# Reading a nanobody interface with YgiN

The target is the quinol monooxygenase YgiN from Actinomycetota, and the binder is a nanobody, numbered sequentially along its chain. Every structure here is a prediction, and every outcome is inferred from those models, with nothing measured.

Target: MHVMIRSKVGAEHVERSLELLREVYAELDRVRPERLRYASYQLDDKVTFVAFAEMDGPEVLRPLEAFQRYRAALDEFCEDPPELTMLDEVGSYGFR

Starting nanobody: EVQLVESGGGLVQAGGSLRLSCVASGIDLSRNALAWYRQPPGNERDWVATITRRGTHYADSVKGRFTVSRDNAKNTLYLQMNSLEPEDTATYYCWDWYKDIWGQGTLVTVSS

Folding the sequences together gives this model.
Amino acid sequence: MHVMIRSKVGAEHVERSLELLREVYAELDRVRPERLRYASYQLDDKVTFVAFAEMDGPEVLRPLEAFQRYRAALDEFCEDPPELTMLDEVGSYGFR
Amino acid sequence: EVQLVESGGGLVQAGGSLRLSCVASGIDLSRNALAWYRQPPGNERDWVATITRRGTHYADSVKGRFTVSRDNAKNTLYLQMNSLEPEDTATYYCWDWYKDIWGQGTLVTVSS
């Protein structure tokens, strides 16, 4: 399945959000889960983050401790809960 | 503090219908993405359906037979299962994507 996650953090939490995301990607580079594709983007407003994920279900994320720390921190950082949107892939180009 | 409690499972004959409920406490279901998963005996959990603020989405295996909905006043998620088949036999779980919280599950057995 393909999903998009949109998160808006308080401006005072932006640096910590980026630090936690760097830990997530360090974990992904180490663990290299085969059934996950994941990408994160910071929007021009600096406070909004968008992630795209392709996975079969949530179980692939559960053992990822850095990811779980990041997800838990969003409870404090976001005034509104992150929004999940289900996607249908139309196509892709240039992504690895 | 955050809890999801499934109910409504039981034994039903093939071709029959069943409605599952998931009552939430400690979260506002109207703002969260919620899903139904099922675990057939001896197998991994499979995605069944998701409801978001924008709509509903279904696995191909249940599309047209199952309907997910919610009642925000009761903070309750529903799964209406019609035209049940023996292959639908599983423990059904509701799941809150954002908090990564599962209910305890409710068993559905579909007999031939």

The nanobody spans a strand surface and a helical region. Its CDR1 and CDR2 loops rest on the target's strand residues Leu84 and Met86, while its Arg53 and Arg54 form salt bridges with target Glu83. CDR3 touches target Pro81 and Pro82 and reaches the helical residues Arg62, Arg71 and Asp75. Framework aromatics cover the target's Met1 and Pro58.

Each design is compared with the parent, the best design so far.

## 1. R53Y+Y98E

This pair gives a large predicted loss. In the parent, CDR2's Arg53 pairs with target Glu83, and CDR3's Tyr98 hydrogen-bonds to target Asp75 and lies against Pro81 and Pro82. The variant cannot be placed reliably. Removing a positive charge and adding a negative one plausibly suits this acidic area poorly, but the edits cannot be separated.

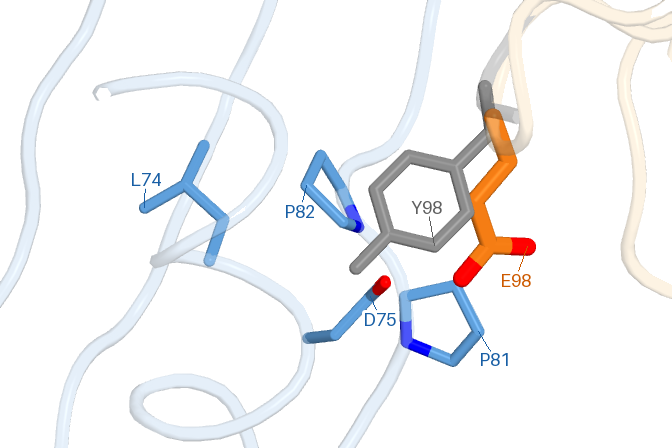
Y98E, laid onto the parent's pose near target Asp75, Pro81 and Pro82, with the old side chain gray, the new one orange and target residues blue. Dashes in these pictures mark polar contacts in a single prediction; the discussion ignores those that don't recur across predictions.

## 2. N32Y+K99H

Computed binding is essentially unchanged, and the parent stays. In CDR1, Tyr32 reaches target Pro81 where asparagine had no stable contact, and Arg31 gains a hydrogen bond to the target's Glu79 backbone. In CDR3, His99 only grazes target Arg71 and Asp75, giving up lysine's salt bridge to Asp75. Gains and losses may cancel.

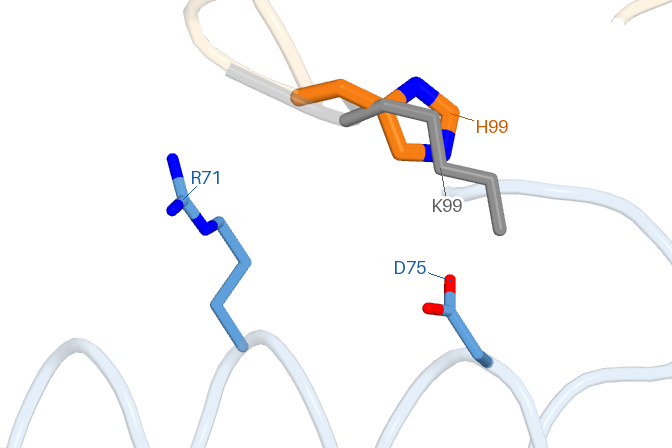
K99H beside target Arg71 and Asp75.

## 3. Y98L

The modelled interaction gets stronger, and this design becomes the parent. Leucine keeps contact with target Pro82 but gives up tyrosine's hydrogen bond to Asp75, while the binder's Thr52 now meets target Leu84. A smaller nonpolar side chain may settle more easily beside the prolines.

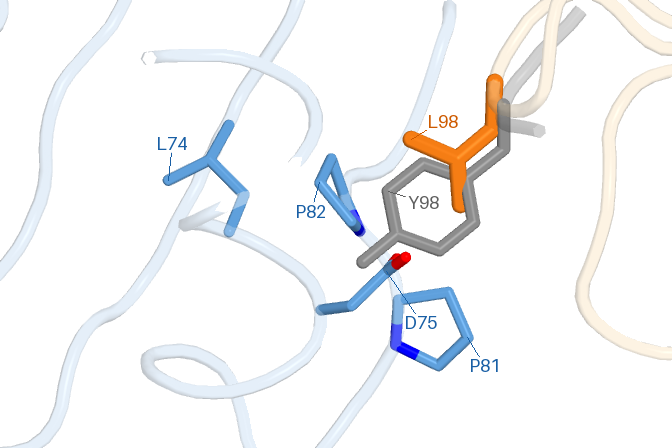
Y98L near target Asp75, Pro81 and Pro82.

## 4. R53H

This design ranks far worse. The parent's Arg53 now lies along target Glu83 and hydrogen-bonds to the Pro81 backbone. Histidine touches and hydrogen-bonds to Glu83 but misses that backbone, suggesting that arginine's reach and charge matter.

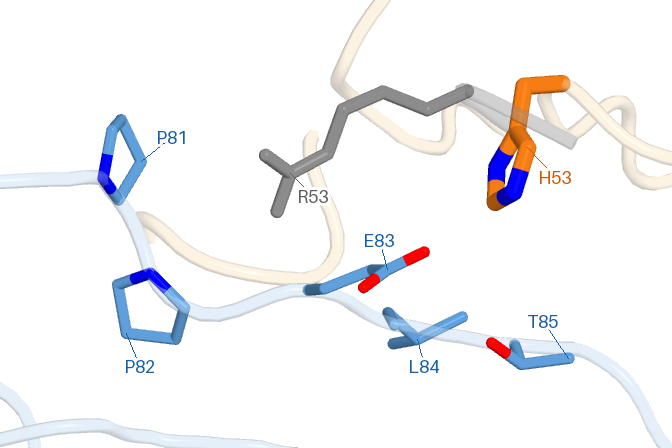
R53H along the target stretch from Pro81 to Thr85.

## 5. K99A

Computed binding drops sharply. Alanine cannot form lysine's salt bridge with target Asp75, and no dependable pose emerges. The bridge probably helps anchor CDR3, although design 2 tolerated its loss with histidine here and a second edit.

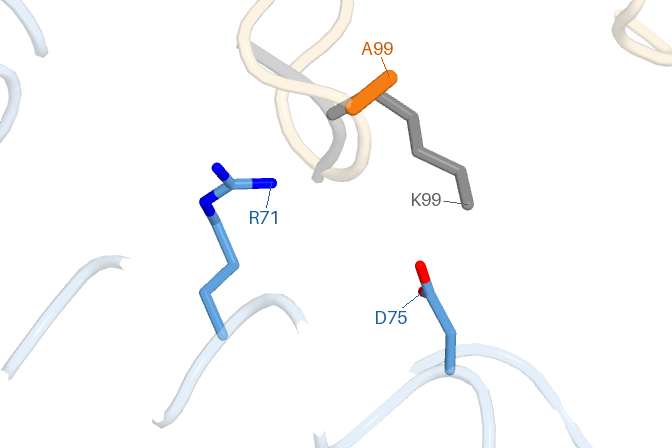
K99A opposite target Arg71 and Asp75.

## 6. R53D

The predicted loss is large. Aspartate holds no lasting contact where arginine met target Pro81 and Glu83. The pose shifts, separating the binder's Arg31 from target Asp80 and its Thr52 from target Leu84. Repulsion from the acidic patch is a likely contributor.

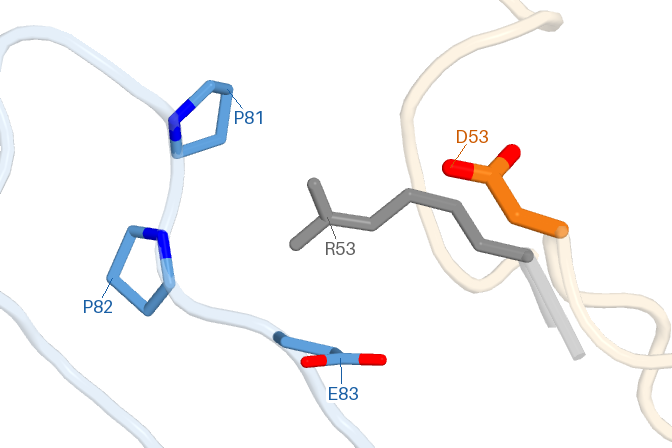
R53D near target Pro81, Pro82 and Glu83.

## 7. D100F

Computed binding goes up, making this the new parent. In CDR3, Asp100 formed salt bridges with target Arg62 and Arg71. Phenylalanine instead nestles among Pro58, Leu61, Phe67 and both arginines, and its backbone hydrogen-bonds to Arg62. The binder's Arg53 also gains a bond to the target's Pro82 backbone.

Arginine has a long hydrocarbon stem, so a site flanked by positive charges can still welcome a ring. Filling this hydrophobic pocket appears to outweigh the salt bridges.

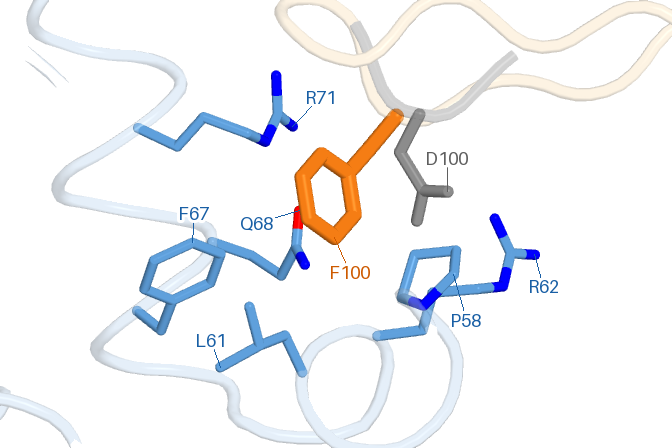
D100F among target Pro58, Leu61, Arg62, Phe67 and Arg71.

## 8. T52F

The modelled interaction becomes much weaker. CDR2's Thr52 only brushed target Leu84 and Met86, whereas phenylalanine presses on both and on Thr85. However, the binder's Thr50 loses target Met86, and its Arg53 loses the Pro82 backbone bond. The added bulk may displace its neighbours.

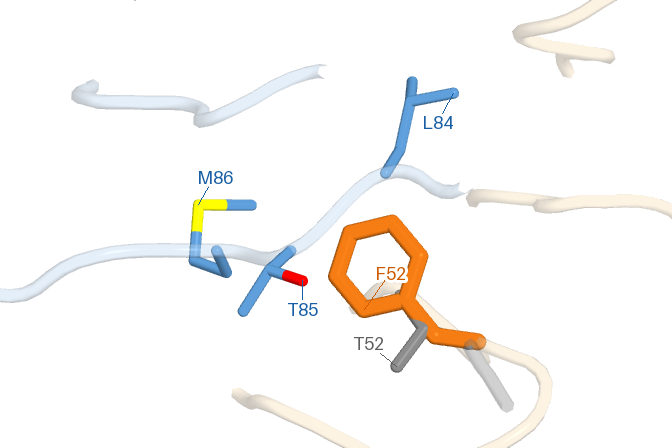
T52F against target Leu84, Thr85 and Met86.

## 9. H57I

Here the result is a large predicted loss. Both side chains at this CDR2 position touch target Met86, so the local contact does not explain it. Elsewhere, the binder's Arg45 pairs with target Glu59, but its Arg53 lets go of Pro81, Pro82 and Glu83.

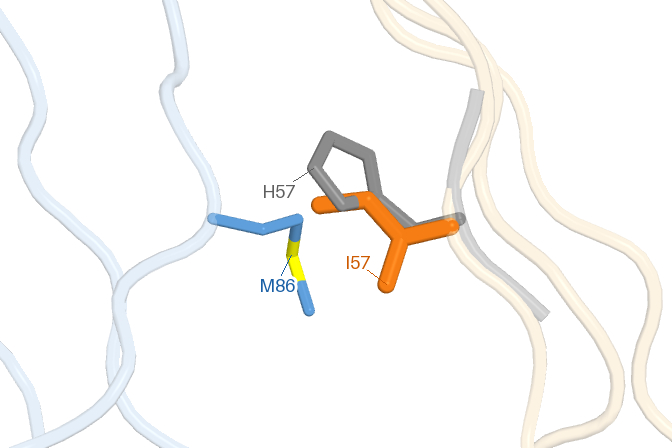
H57I beside target Met86.

## 10. A33T+F100Y

The pair ranks much worse than the parent. CDR1's Thr33 touches target Leu84 as alanine did. Tyr100 stays in the pocket but loses side-chain packing on target Pro58 and Arg62, and the binder's Lys99 loses a backbone hydrogen bond to target Arg71. The hydroxyl may fit poorly, though either edit could be responsible.

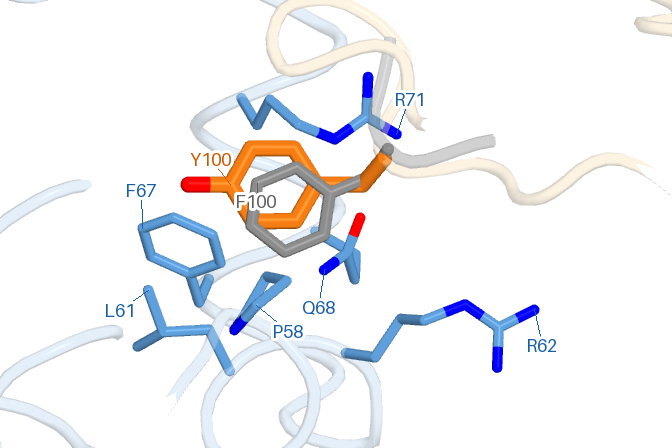
F100Y among target Pro58, Leu61, Arg62, Phe67 and Arg71.

## 11. W97V

Computed binding goes down. CDR3's Trp97 spans target Met1, Met55, Pro58 and Leu84, while valine reaches only Met1 and Leu84. The binder's Tyr37 gains contacts with target Gly57 and Glu59, but its Arg53 loses its bonds to the proline backbones. This broad nonpolar surface seems to need a broad side chain.

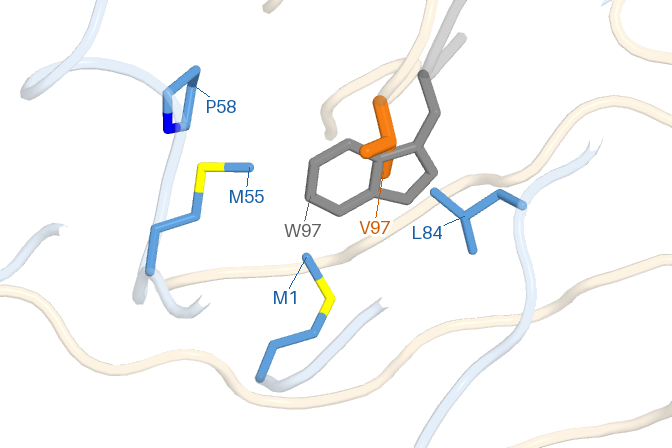
W97V facing target Met1, Met55, Pro58 and Leu84.

## 12. R31H+T52Y

Together these edits weaken the modelled interaction. His31 loses arginine's salt bridge to target Asp80 and hardly reaches Pro81. Tyr52 rests on target Thr85 and Met86, while the binder's Arg53 releases Pro81, Pro82 and Glu83. This echoes the apparent crowding in design 8, but the lost charge may also count.

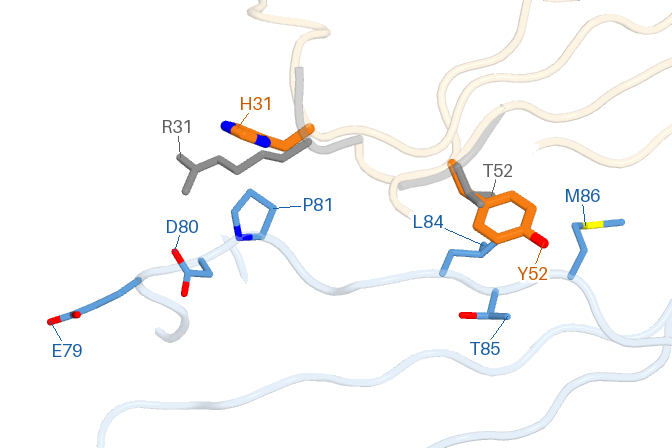
R31H+T52Y near target Asp80, Pro81, Thr85 and Met86.

## 13. W97F+K99R

This combination ranks worse. Phe97, like valine, keeps target Met1 and Leu84 but misses Met55 and Pro58. Arg99 preserves the salt bridge to target Asp75 without the backbone bond to Arg71. Both edits are conservative, yet each position sheds contacts.

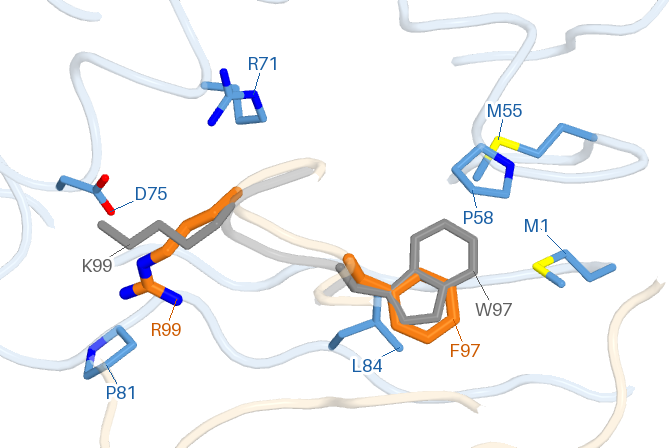
W97F+K99R with target Met1, Met55, Pro58, Arg71, Asp75 and Leu84.

## 14. T50V

Swapping this CDR2 hydroxyl for a methyl brings a predicted loss. Valine touches target Met86 just as threonine did, leaving no clear local explanation. Further away, the binder's Arg53 and Lys99 lose hydrogen bonds to target Pro82 and Arg71, respectively.

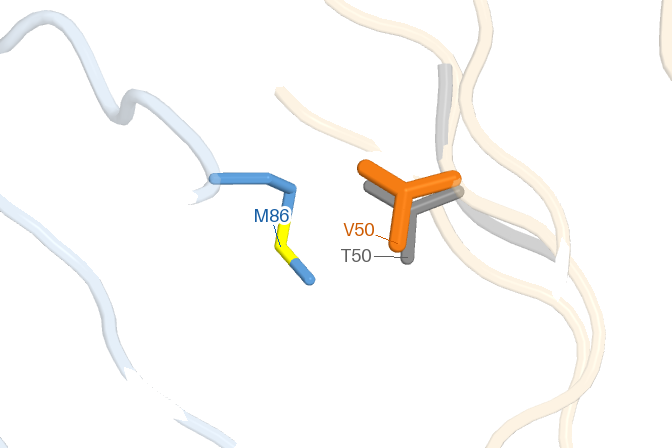
T50V next to target Met86.

## 15. F100M

The modelled interaction gets weaker. Of the target pocket that phenylalanine filled, methionine touches only Leu61. New salt bridges from the binder's Arg45 and Arg53 to target Glu59 and Glu83 do not compensate. The pocket seems to reward a flat ring, beyond hydrophobicity alone.

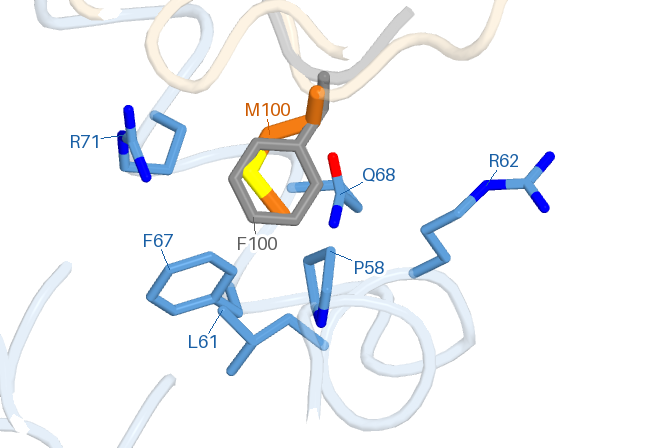
F100M near target Leu61, Arg62, Phe67 and Arg71.

## 16. K99R+F100Y

Computed binding falls steeply. Arg99 still pairs with target Asp75 but sits close to the like-charged Arg71 and loses the backbone bond to it. Tyr100 again loses packing on target Pro58 and Arg62. Both designs containing this tyrosine fare badly, though neither isolates it.

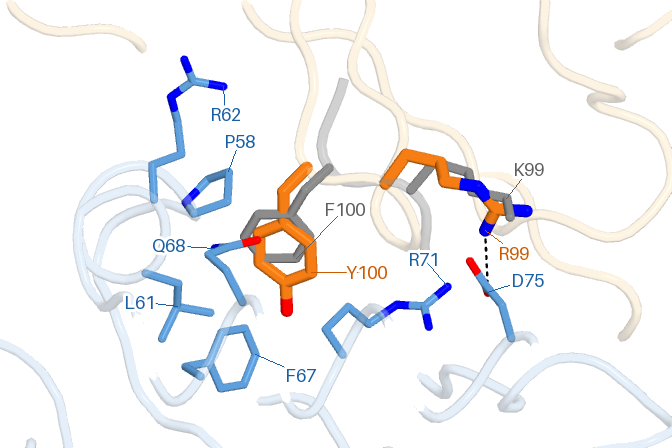
K99R+F100Y near target Arg62, Phe67, Arg71 and Asp75.

## 17. K99R

On its own, this edit ranks worse. Arginine scarcely contacts target Arg71 and Asp75, both of which lysine engaged, and the neighbouring Phe100 loses packing on target Arg62. Every design containing Arg99 loses the backbone bond to Arg71, so lysine's slimmer tip may fit better.

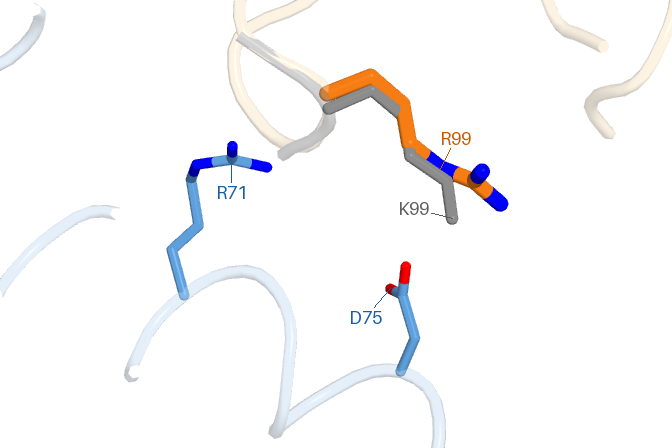
K99R alongside target Arg71 and Asp75.

## 18. G55S+L98V

This pair delivers a predicted gain and is carried forward. Neither glycine nor serine at CDR2 position 55 holds a steady target contact. Val98 keeps leucine's backbone bond to target Arg71 and its packing on Pro81, but leaves Pro82. The binder's Arg53 gains salt bridges to target Asp80 and Glu83, although its Pro82 bond and Phe100's backbone bond to target Arg62 disappear. The bridges may explain the gain, but neither edit can be credited alone.

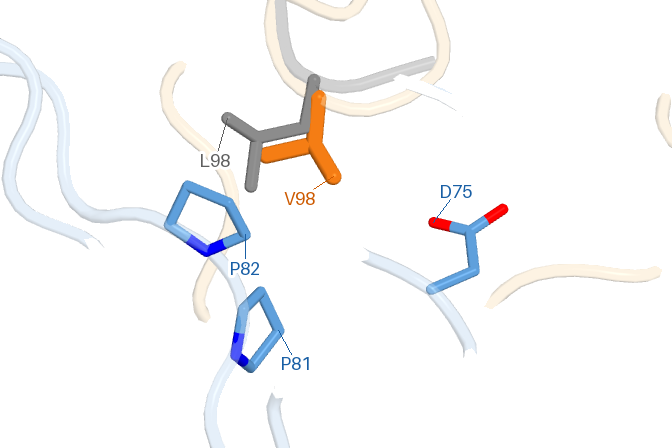
L98V near target Asp75, Pro81 and Pro82.

## The final design

Design 18 is the best overall. It carries G55S+Y98V+D100F relative to the start, ranks far better than it, and has a confidently predicted interface.

Final nanobody: EVQLVESGGGLVQAGGSLRLSCVASGIDLSRNALAWYRQPPGNERDWVATITRRSTHYADSVKGRFTVSRDNAKNTLYLQMNSLEPEDTATYYCWDWVKFIWGQGTLVTVSS

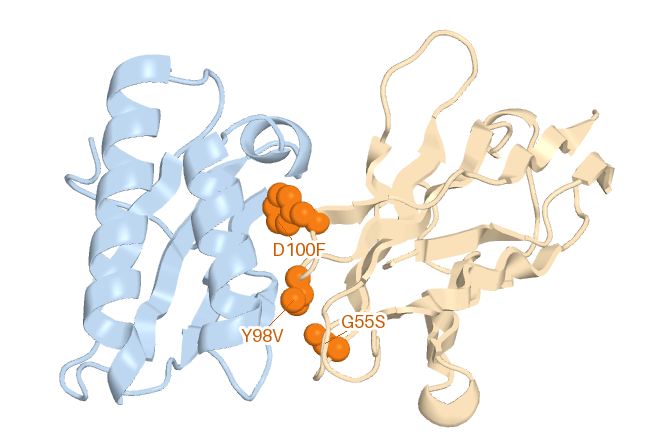
The final complex, with the target pale blue, the binder pale orange and side chains that differ from the start as orange spheres.

## What this target wants

The predictions favor nonpolar packing through CDR3. Binder position 100 does best with phenylalanine in the pocket around target Leu61 and Phe67. Position 97 prefers tryptophan, spanning Met1, Met55, Pro58 and Leu84, and position 98 suits a modest aliphatic side chain beside the target's prolines.

They also favor positive charges facing the target's acids: arginine at 53 for Asp80 and Glu83, and lysine at 99 for Asp75. The best design keeps Arg31 and Arg54 in similar roles.

The models argue against large aromatics at binder position 52, smaller residues at 97, alanine or arginine at 99, and methionine or probably tyrosine at 100. Thr50 and His57 are best retained, since making them more hydrophobic lowers computed binding. Extra contact at one position is a poor guide when it loosens the rest of the interface, especially Arg53's hold on the target.